# Shaping a nanobody against a WYL domain-containing protein

Our target is a WYL domain-containing protein: MKGLLLRTAITGERLEMIYLSAKGDITQRIIKVERIGEESFRAYCYTRKQSRTFKIDNILSIAPLKKRYNQGA

Our starting nanobody, numbered sequentially like the target, is: EVQLVESGGGLVQPGGSLRLSCAASGFTDIVILMAWYRQAPGKGRELVAGINSNGIPHYADSVKGRFTISRDNAKNTLYLQMNSLRPEDTAVYYCAAYTIDSRTGRLLSHWGQGTLVTVSS

Modelled complex:
């Protein structure tokens, strides 16, 4: 998991993340990783159009974004 | 059509064990995450455990060390092994599955009808 975050922080590749929010909701996020810490990371969230801090433990699933949805993100 | 059918709920004494099953069928998109939720009387629904397509599990703090989520891809079945059960585990347990629509990219959720677990003397 950290390996994908580190690589994409360098390349700028967009990720699709399924994330457990603080409220306990399972959410879909399209992100670009900016910085990675020990237990958290910062990423630009295209859904919210702002950078946010995420807990690594709350990532439920993450993978590179498939391009055919670019205009909907 | 997508279907999720839970089974394995019932009445069990404190300290006992149950194994829940969720048979999944009808999926045309890849299931990226499956999960168990529960809802106790008078409370909100809460995530109990999830398992992604790589087999990596996630657990709520309240169940860590007692519950084990697993998935049998050949049978397309999700399991929850519940050990050391306590009265506060009493709830309706729901199976959920999450897909990404390959044409739109939207996250879709699919839910079972639930199975009741009662932990009481």
């Amino acid at each position: 998991m950290k390996g994908l975050l580190l690589r994409t922080a360098i390349t700028g590749e967009r990720l699709e993340m399924i994330y457990l929010s603080a409220k306990g909701d399972i959410t879909q996020r399209i992100i670009k990783v900016e910085r990675i810490g020990e237990e958290s990371f910062r990423a630009y969230c295209y859904t919210r159009k702002q950078s946010r801090t995420f807990k690594i433990d709350n990532i439920l699933s993450i993978a590179p974004l498939k391009k055919r949805y670019n205009q909907g993100a | 059509e997508v279907q999720l059918v839970e089974s394995g709920g019932g009445l069990v004494q404190p300290g006992g064990s149950l194994r829940l099953s969720c048979a999944a069928s009808g999926f045309t998109d890849i299931v990226i995450l499956m999960a168990w939720y529960r809802q106790a009387p008078g409370k909100g629904r809460e995530l109990v455990a999830g398992i992604n397509s790589n087999g990596i599990p996630h657990y709520a703090d309240s169940v860590k060390g007692r519950f084990t989520i697993s998935r049998d891809n050949a049978k397309n079945t999700l399991y929850l092994q519940m050990n050391s059960l306590r009265p506060e585990d009493t709830a309706v347990y729901y199976c959920a599955a999450y897909t990404i629509d390959s044409r739109t990219g939207r996250l879709l959720s699919h839910w079972g009808q639930g199975t009741l677990v009662t932990v009481s003397s």

All the structures and binding effects we discuss are computed, not measured.

## CDR3 and the target's C-terminal region

We begin by assessing T to F at position 104, in the binder's CDR3, and the candidate is predicted to perform like the starting design. Either side chain only grazes target Y69, so the ring apparently adds little. We keep T104.

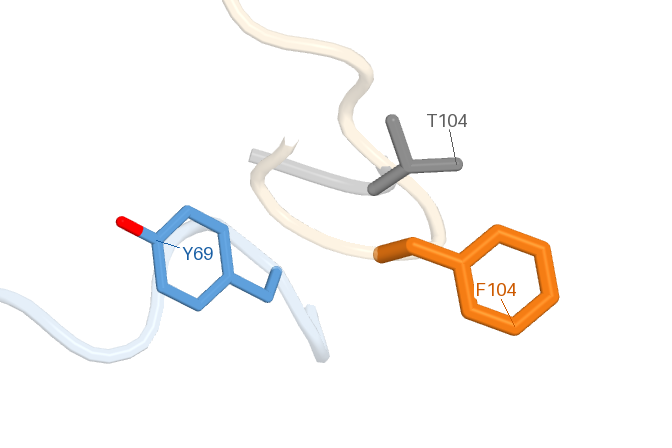
T to F at position 104 near target Y69, with the old side chain gray, the new one orange and the target blue. Dashes in these pictures mark polar contacts in a single prediction; a bond that most other predictions lack is treated as absent in the text.

Now take T to F at 104, G to Y at 105 and R to A at 106. The predicted outcome is a loss of affinity. The backbone of binder G105 had hydrogen-bonded to target Q28, while R106 only brushed it. This candidate cannot be placed reliably, so its contacts are unknown. Since F104 alone was neutral, suspicion falls on the other two mutations.

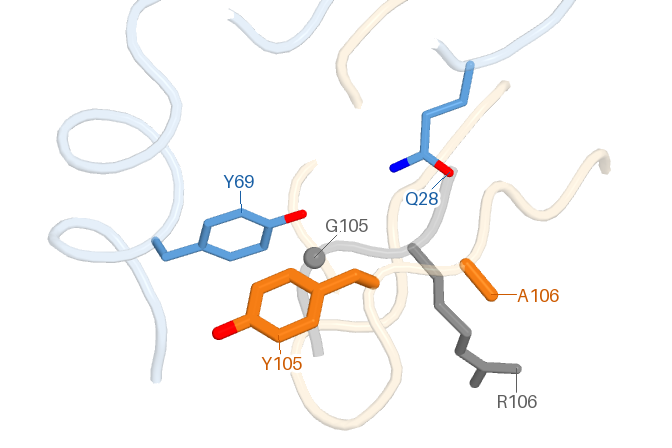
G to Y at 105 and R to A at 106, with target Q28 and Y69.

## CDR1, CDR2 and the hydrophobic strands

After I to L at 32 and S to I at 102, predicted binding is reduced. Binder I32 had rested against target I18, while S102 had no regular partner. The branching of isoleucine may matter at 32, but with two mutations and no trustworthy pose, that is conjecture.

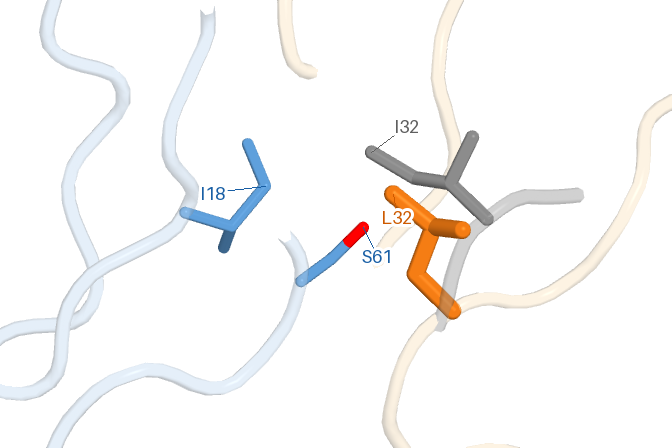
I to L at 32, with target I18 and S61.

According to the prediction, the candidate with L to N at 33, R to P at 103 and T to D at 104 binds far worse than the start. No dependable pose emerges. Binder L33 had contacted target I26 and L60, greasy partners that should suit a polar amide poorly, though the proline or the new charge could also disturb CDR3.

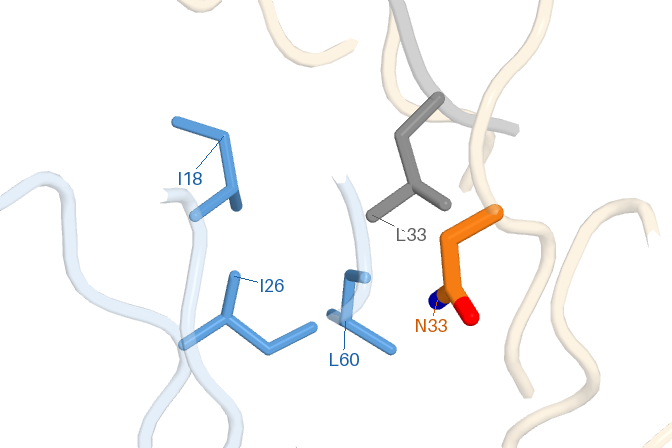
L to N at 33, with target I18, I26 and L60.

Combining L to I at 33, H to V at 58 and I to V at 100 is predicted to disfavor complex formation. Binder I33 keeps target I26 and L60 and adds I18, and V58 still meets target L20 and L60. The shorter V100, however, leaves target E16 and only skims Q28, which may contribute to the loss.

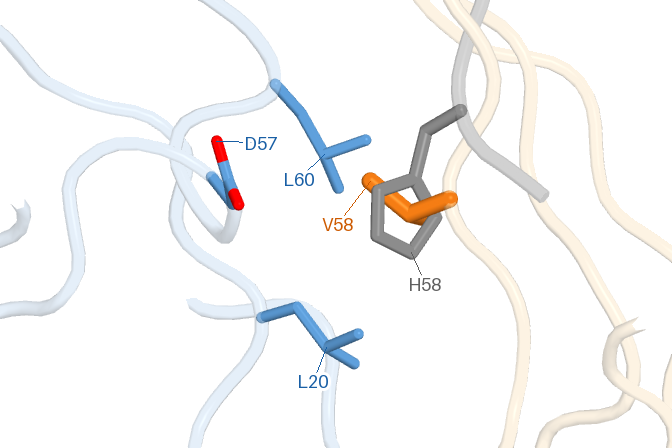
H to V at 58, with target L20, D57 and L60.

## CDR3 around target E16, Q28 and R68

For I to Y at 100 with R to Y at 103, the computed call is a gain. Binder Y100 keeps the packing against target E16 and extends it to Q28. Y103 lies against target Y69, where arginine had no lasting contact. Both rings offer broad packing surfaces, and either could be responsible. This becomes the best design so far.

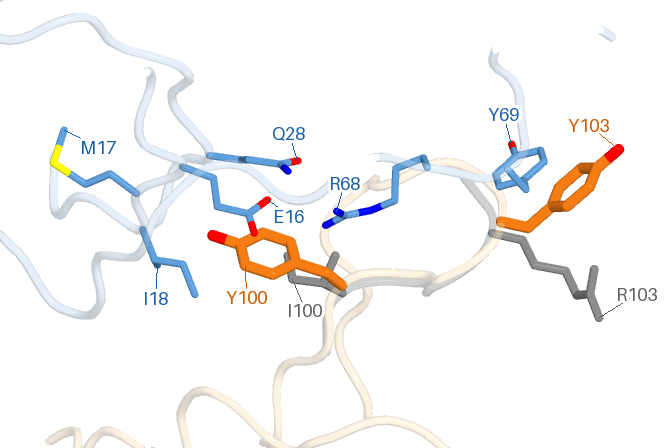
I to Y at 100 and R to Y at 103, with target E16, Q28, R68 and Y69.

On that design we assess H to F at 58 and G to W at 105, and the candidate is predicted to underperform it badly. Binder H58 had hydrogen-bonded to the backbone of target D57. Phenylalanine cannot do that, and it also loses target L20. W105 keeps the backbone bond to target Q28 and reaches K66, but binder I32 comes off target I18. Either mutation could be the costly one.

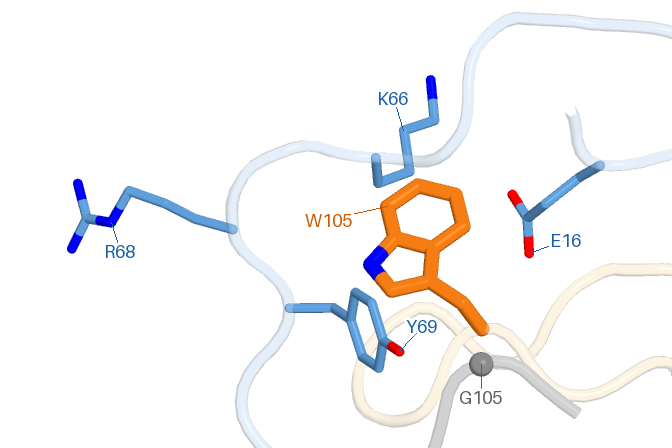
G to W at 105, with target E16, K66, R68 and Y69.

Next come G to I at 105 and R to N at 106. The predicted outcome is a large loss of affinity. The pose is too uncertain to tell whether the bond to target Q28 survives. Glycine allows backbone angles that a branched residue resists, and this loop may need them.

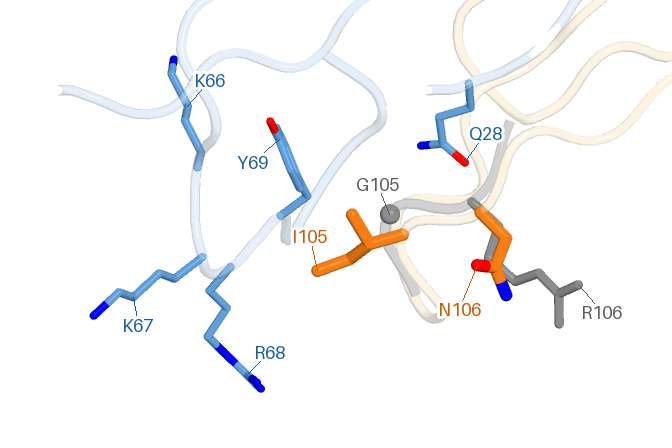
G to I at 105 and R to N at 106, with target Q28 and K66 through Y69.

After G to P at 105 and R to K at 106, modelled binding is sharply reduced, with no reliable placement. Lysine preserves the charge, whereas proline restricts the backbone and removes its amide hydrogen. Losing glycine is the likelier culprit, although it is never replaced alone.

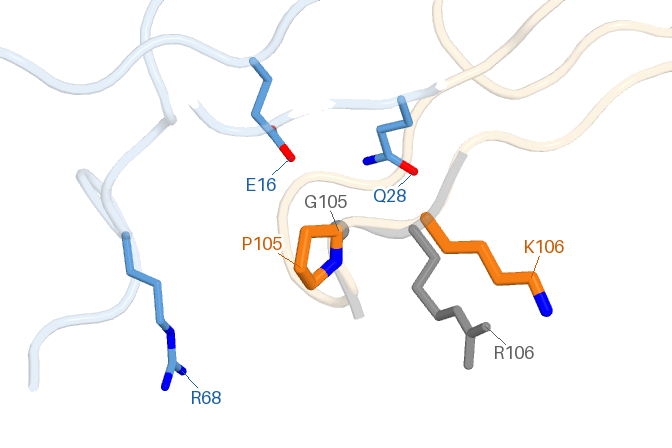
G to P at 105 and R to K at 106, with target E16, Q28 and R68.

According to the prediction, the candidate with D to S at 101 binds about as well as the best design so far. Aspartate only brushed target R68, while serine's backbone hydrogen-bonds to it, and binder Y103 gains a backbone bond to target N70. These contacts bring no evident benefit, so D101 stays.

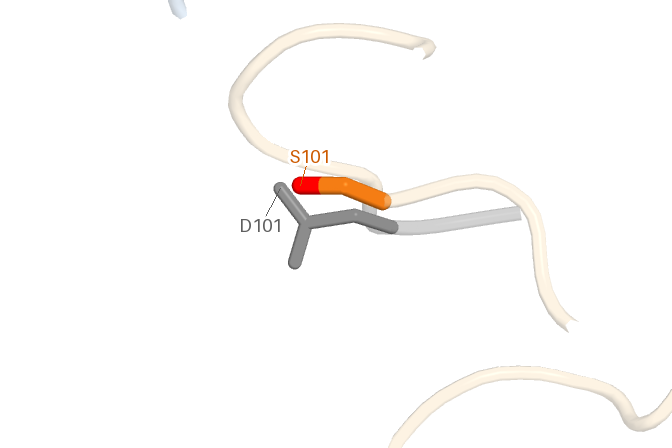
D to S at 101, with no target residue near enough to draw.

Together, Y to L at 98, Y to W at 103 and R to Y at 106 are expected to disfavor complex formation. Binder L98 and W103 retain target I26 and Y69 respectively, while Y106 finds no steady partner. Elsewhere, binder I32 gains contact with target L60 as binder N52 and H58 lose theirs. The contacts single out no cause.

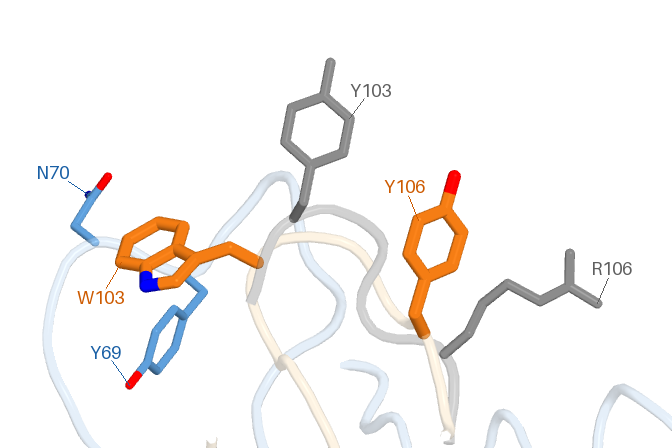
Y to W at 103 and R to Y at 106, with target Y69 and N70 and the old binder laid onto the new pose.

## The patch around target I18, L20 and I26

For I to P at 30, L to F at 33 and S to A at 53, the computed call is a gain. Binder L33 had been touching target I18 and L60, and the larger F33 spans L20, I26 and L60. Binder Y37 gains a hydrogen bond to the backbone of target G24, and Y100 gains one to target E16, though N52 loses its bond to target L60. Positions 30 and 53 make no steady contact before or after, so better filling by the ring is plausible but unproven. We carry all three forward.

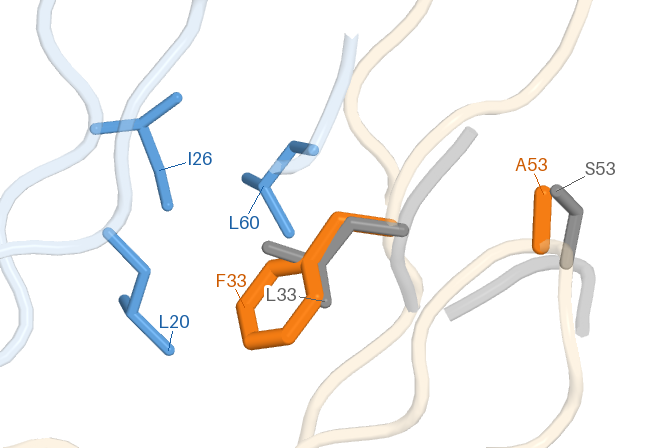
L to F at 33 and S to A at 53, with target L20, I26 and L60 and the old binder laid onto the new pose.

We then assess Y to Q at 103, R to K at 106 and L to E at 107, and the candidate is predicted to fall far below the best design so far. Binder L107 had covered target I18 and I26, and glutamate gives up that packing, probably because a charge fits poorly on a hydrophobic surface. Q103 also loses the packing against target Y69.

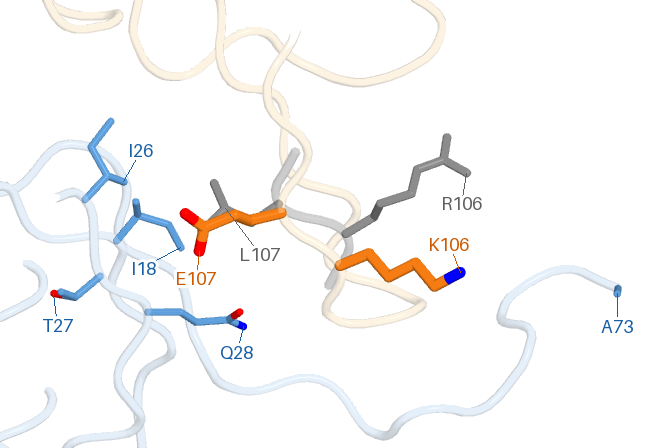
L to E at 107 and R to K at 106, with target I18, I26, T27 and Q28.

## The target segment from D57 to R68

Consider S to Y at 102. The predicted outcome is a gain of affinity. Serine offered only a backbone hydrogen bond to target R68. Tyrosine keeps it, lays its ring against target A63 and K66, and hydrogen-bonds to the backbone of target P64. Here a single mutation earns the credit, apparently using both ring and hydroxyl, and we keep it.

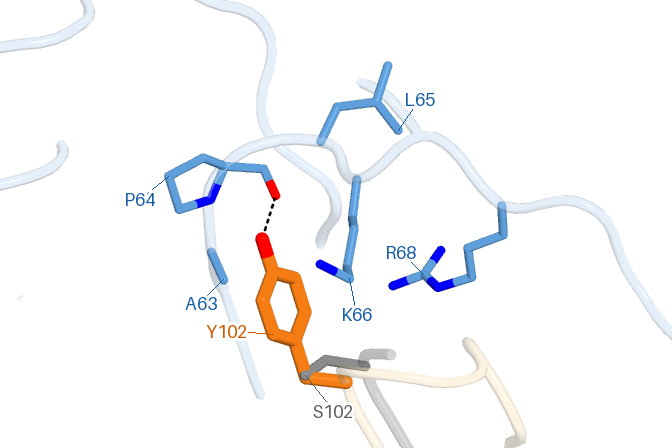
S to Y at 102, with target A63, P64, K66 and R68.

After I to W at 32, predicted binding is greatly reduced. Isoleucine had sat against target I18, and the new complex has no well-defined pose. The indole may simply be too bulky for this spot.

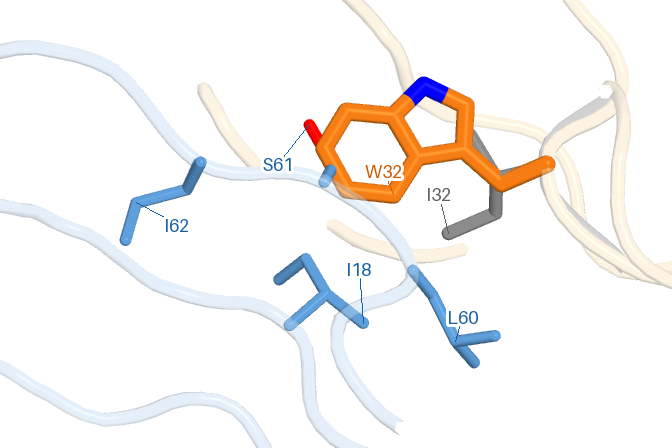
I to W at 32, laid onto the earlier pose, with target I18, L60, S61 and I62.

According to the prediction, the candidate with N to R at 52, Y to F at 100 and L to P at 107 binds far worse than the best design so far. Without the hydroxyl, binder F100 loses the hydrogen bonds to target E16 and R68. Binder Y102 also lets go of target A63 and P64. R52 gains a bond to the backbone of target D57, and P107 retains target I18 and I26, though proline could reshape the loop. The missing hydroxyl is therefore only one possible cause.

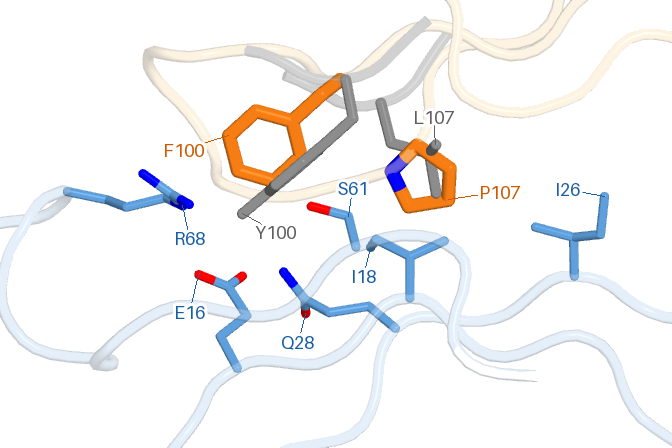
Y to F at 100 and L to P at 107, with target E16, I18, I26 and R68.

## Around target I26 and L60

Pairing Y to V at 98 with D to S at 101 is predicted to favor complex formation. The compact V98 still meets target I26, S101 lightly touches target R68, and binder L47 regains target L20. Since S101 was neutral in an earlier design, valine may be the main contributor, perhaps by letting the surfaces settle together. Both mutations are kept.

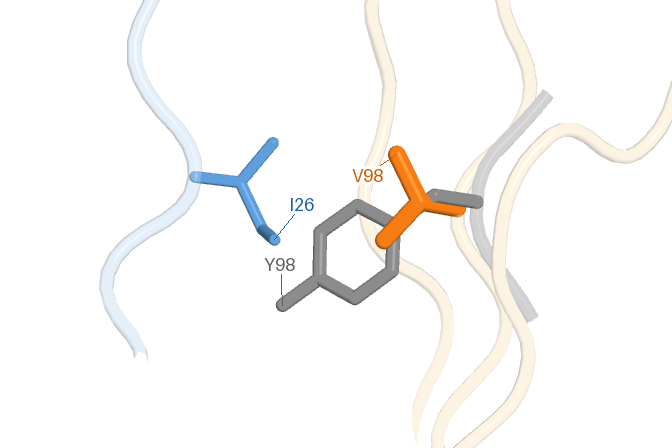
Y to V at 98, with target I26.

For I to M at 32, N to T at 52 and V to M at 98, the computed call is a large loss. Binder M32 holds target I18 and L60 but loses S61, T52 meets target L60, and M98 stays on target I26. Binder L47 leaves target L20. Flexible methionines may fit less snugly, but these modest changes hardly explain so large a drop.

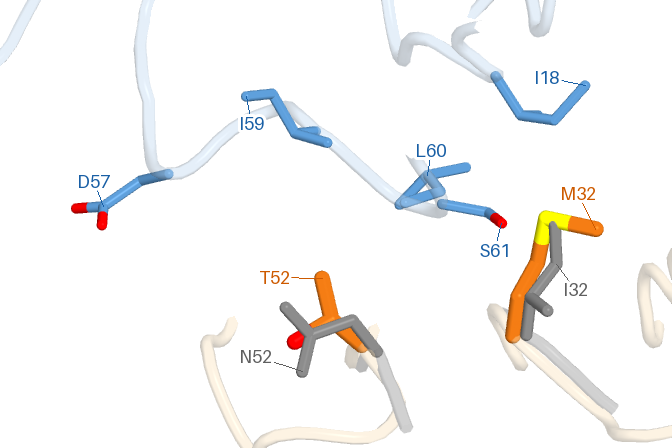
I to M at 32 and N to T at 52, with target I18, D57, L60 and S61.

## The whole interface

The best design overall carries P30, F33, A53, V98, Y100, S101, Y102 and Y103. It has a confidently modelled interface and is predicted to bind far better than the start.

Its sequence is: EVQLVESGGGLVQPGGSLRLSCAASGFTDPVIFMAWYRQAPGKGRELVAGINANGIPHYADSVKGRFTISRDNAKNTLYLQMNSLRPEDTAVYYCAAVTYSYYTGRLLSHWGQGTLVTVSS

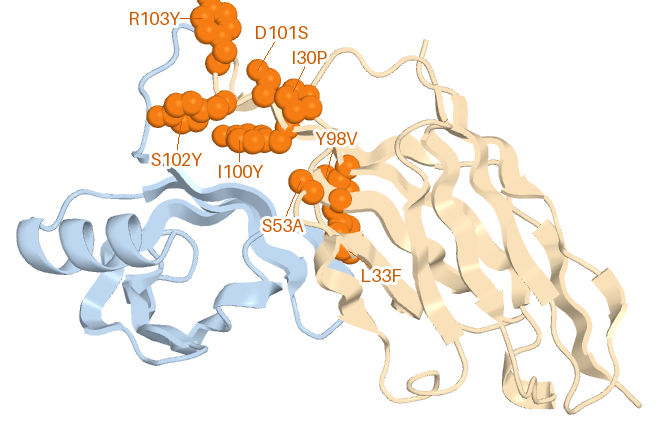
The final complex, with the target pale blue, the binder pale orange and the mutated side chains as orange spheres.

So what does this target want? The predictions favor hydrophobic cover for target I18, L20, I26 and L60. The binder supplies it with isoleucine at 32, phenylalanine at 33, a compact valine at 98, and leucines at 47 and 107.

Around that patch, they favor rings that can also hydrogen-bond. Binder Y100 engages target E16 and R68, while binder Y102, Y37 and H58 reach the target backbone at P64, G24 and D57 respectively.

They argue against replacing binder I32 or G105, putting polar or charged side chains at 33 or 107, and removing the hydrogen-bonding groups at 58 or 100. Among those warnings, only tryptophan at 32 is tested alone, and the rest are inferred from combined mutations.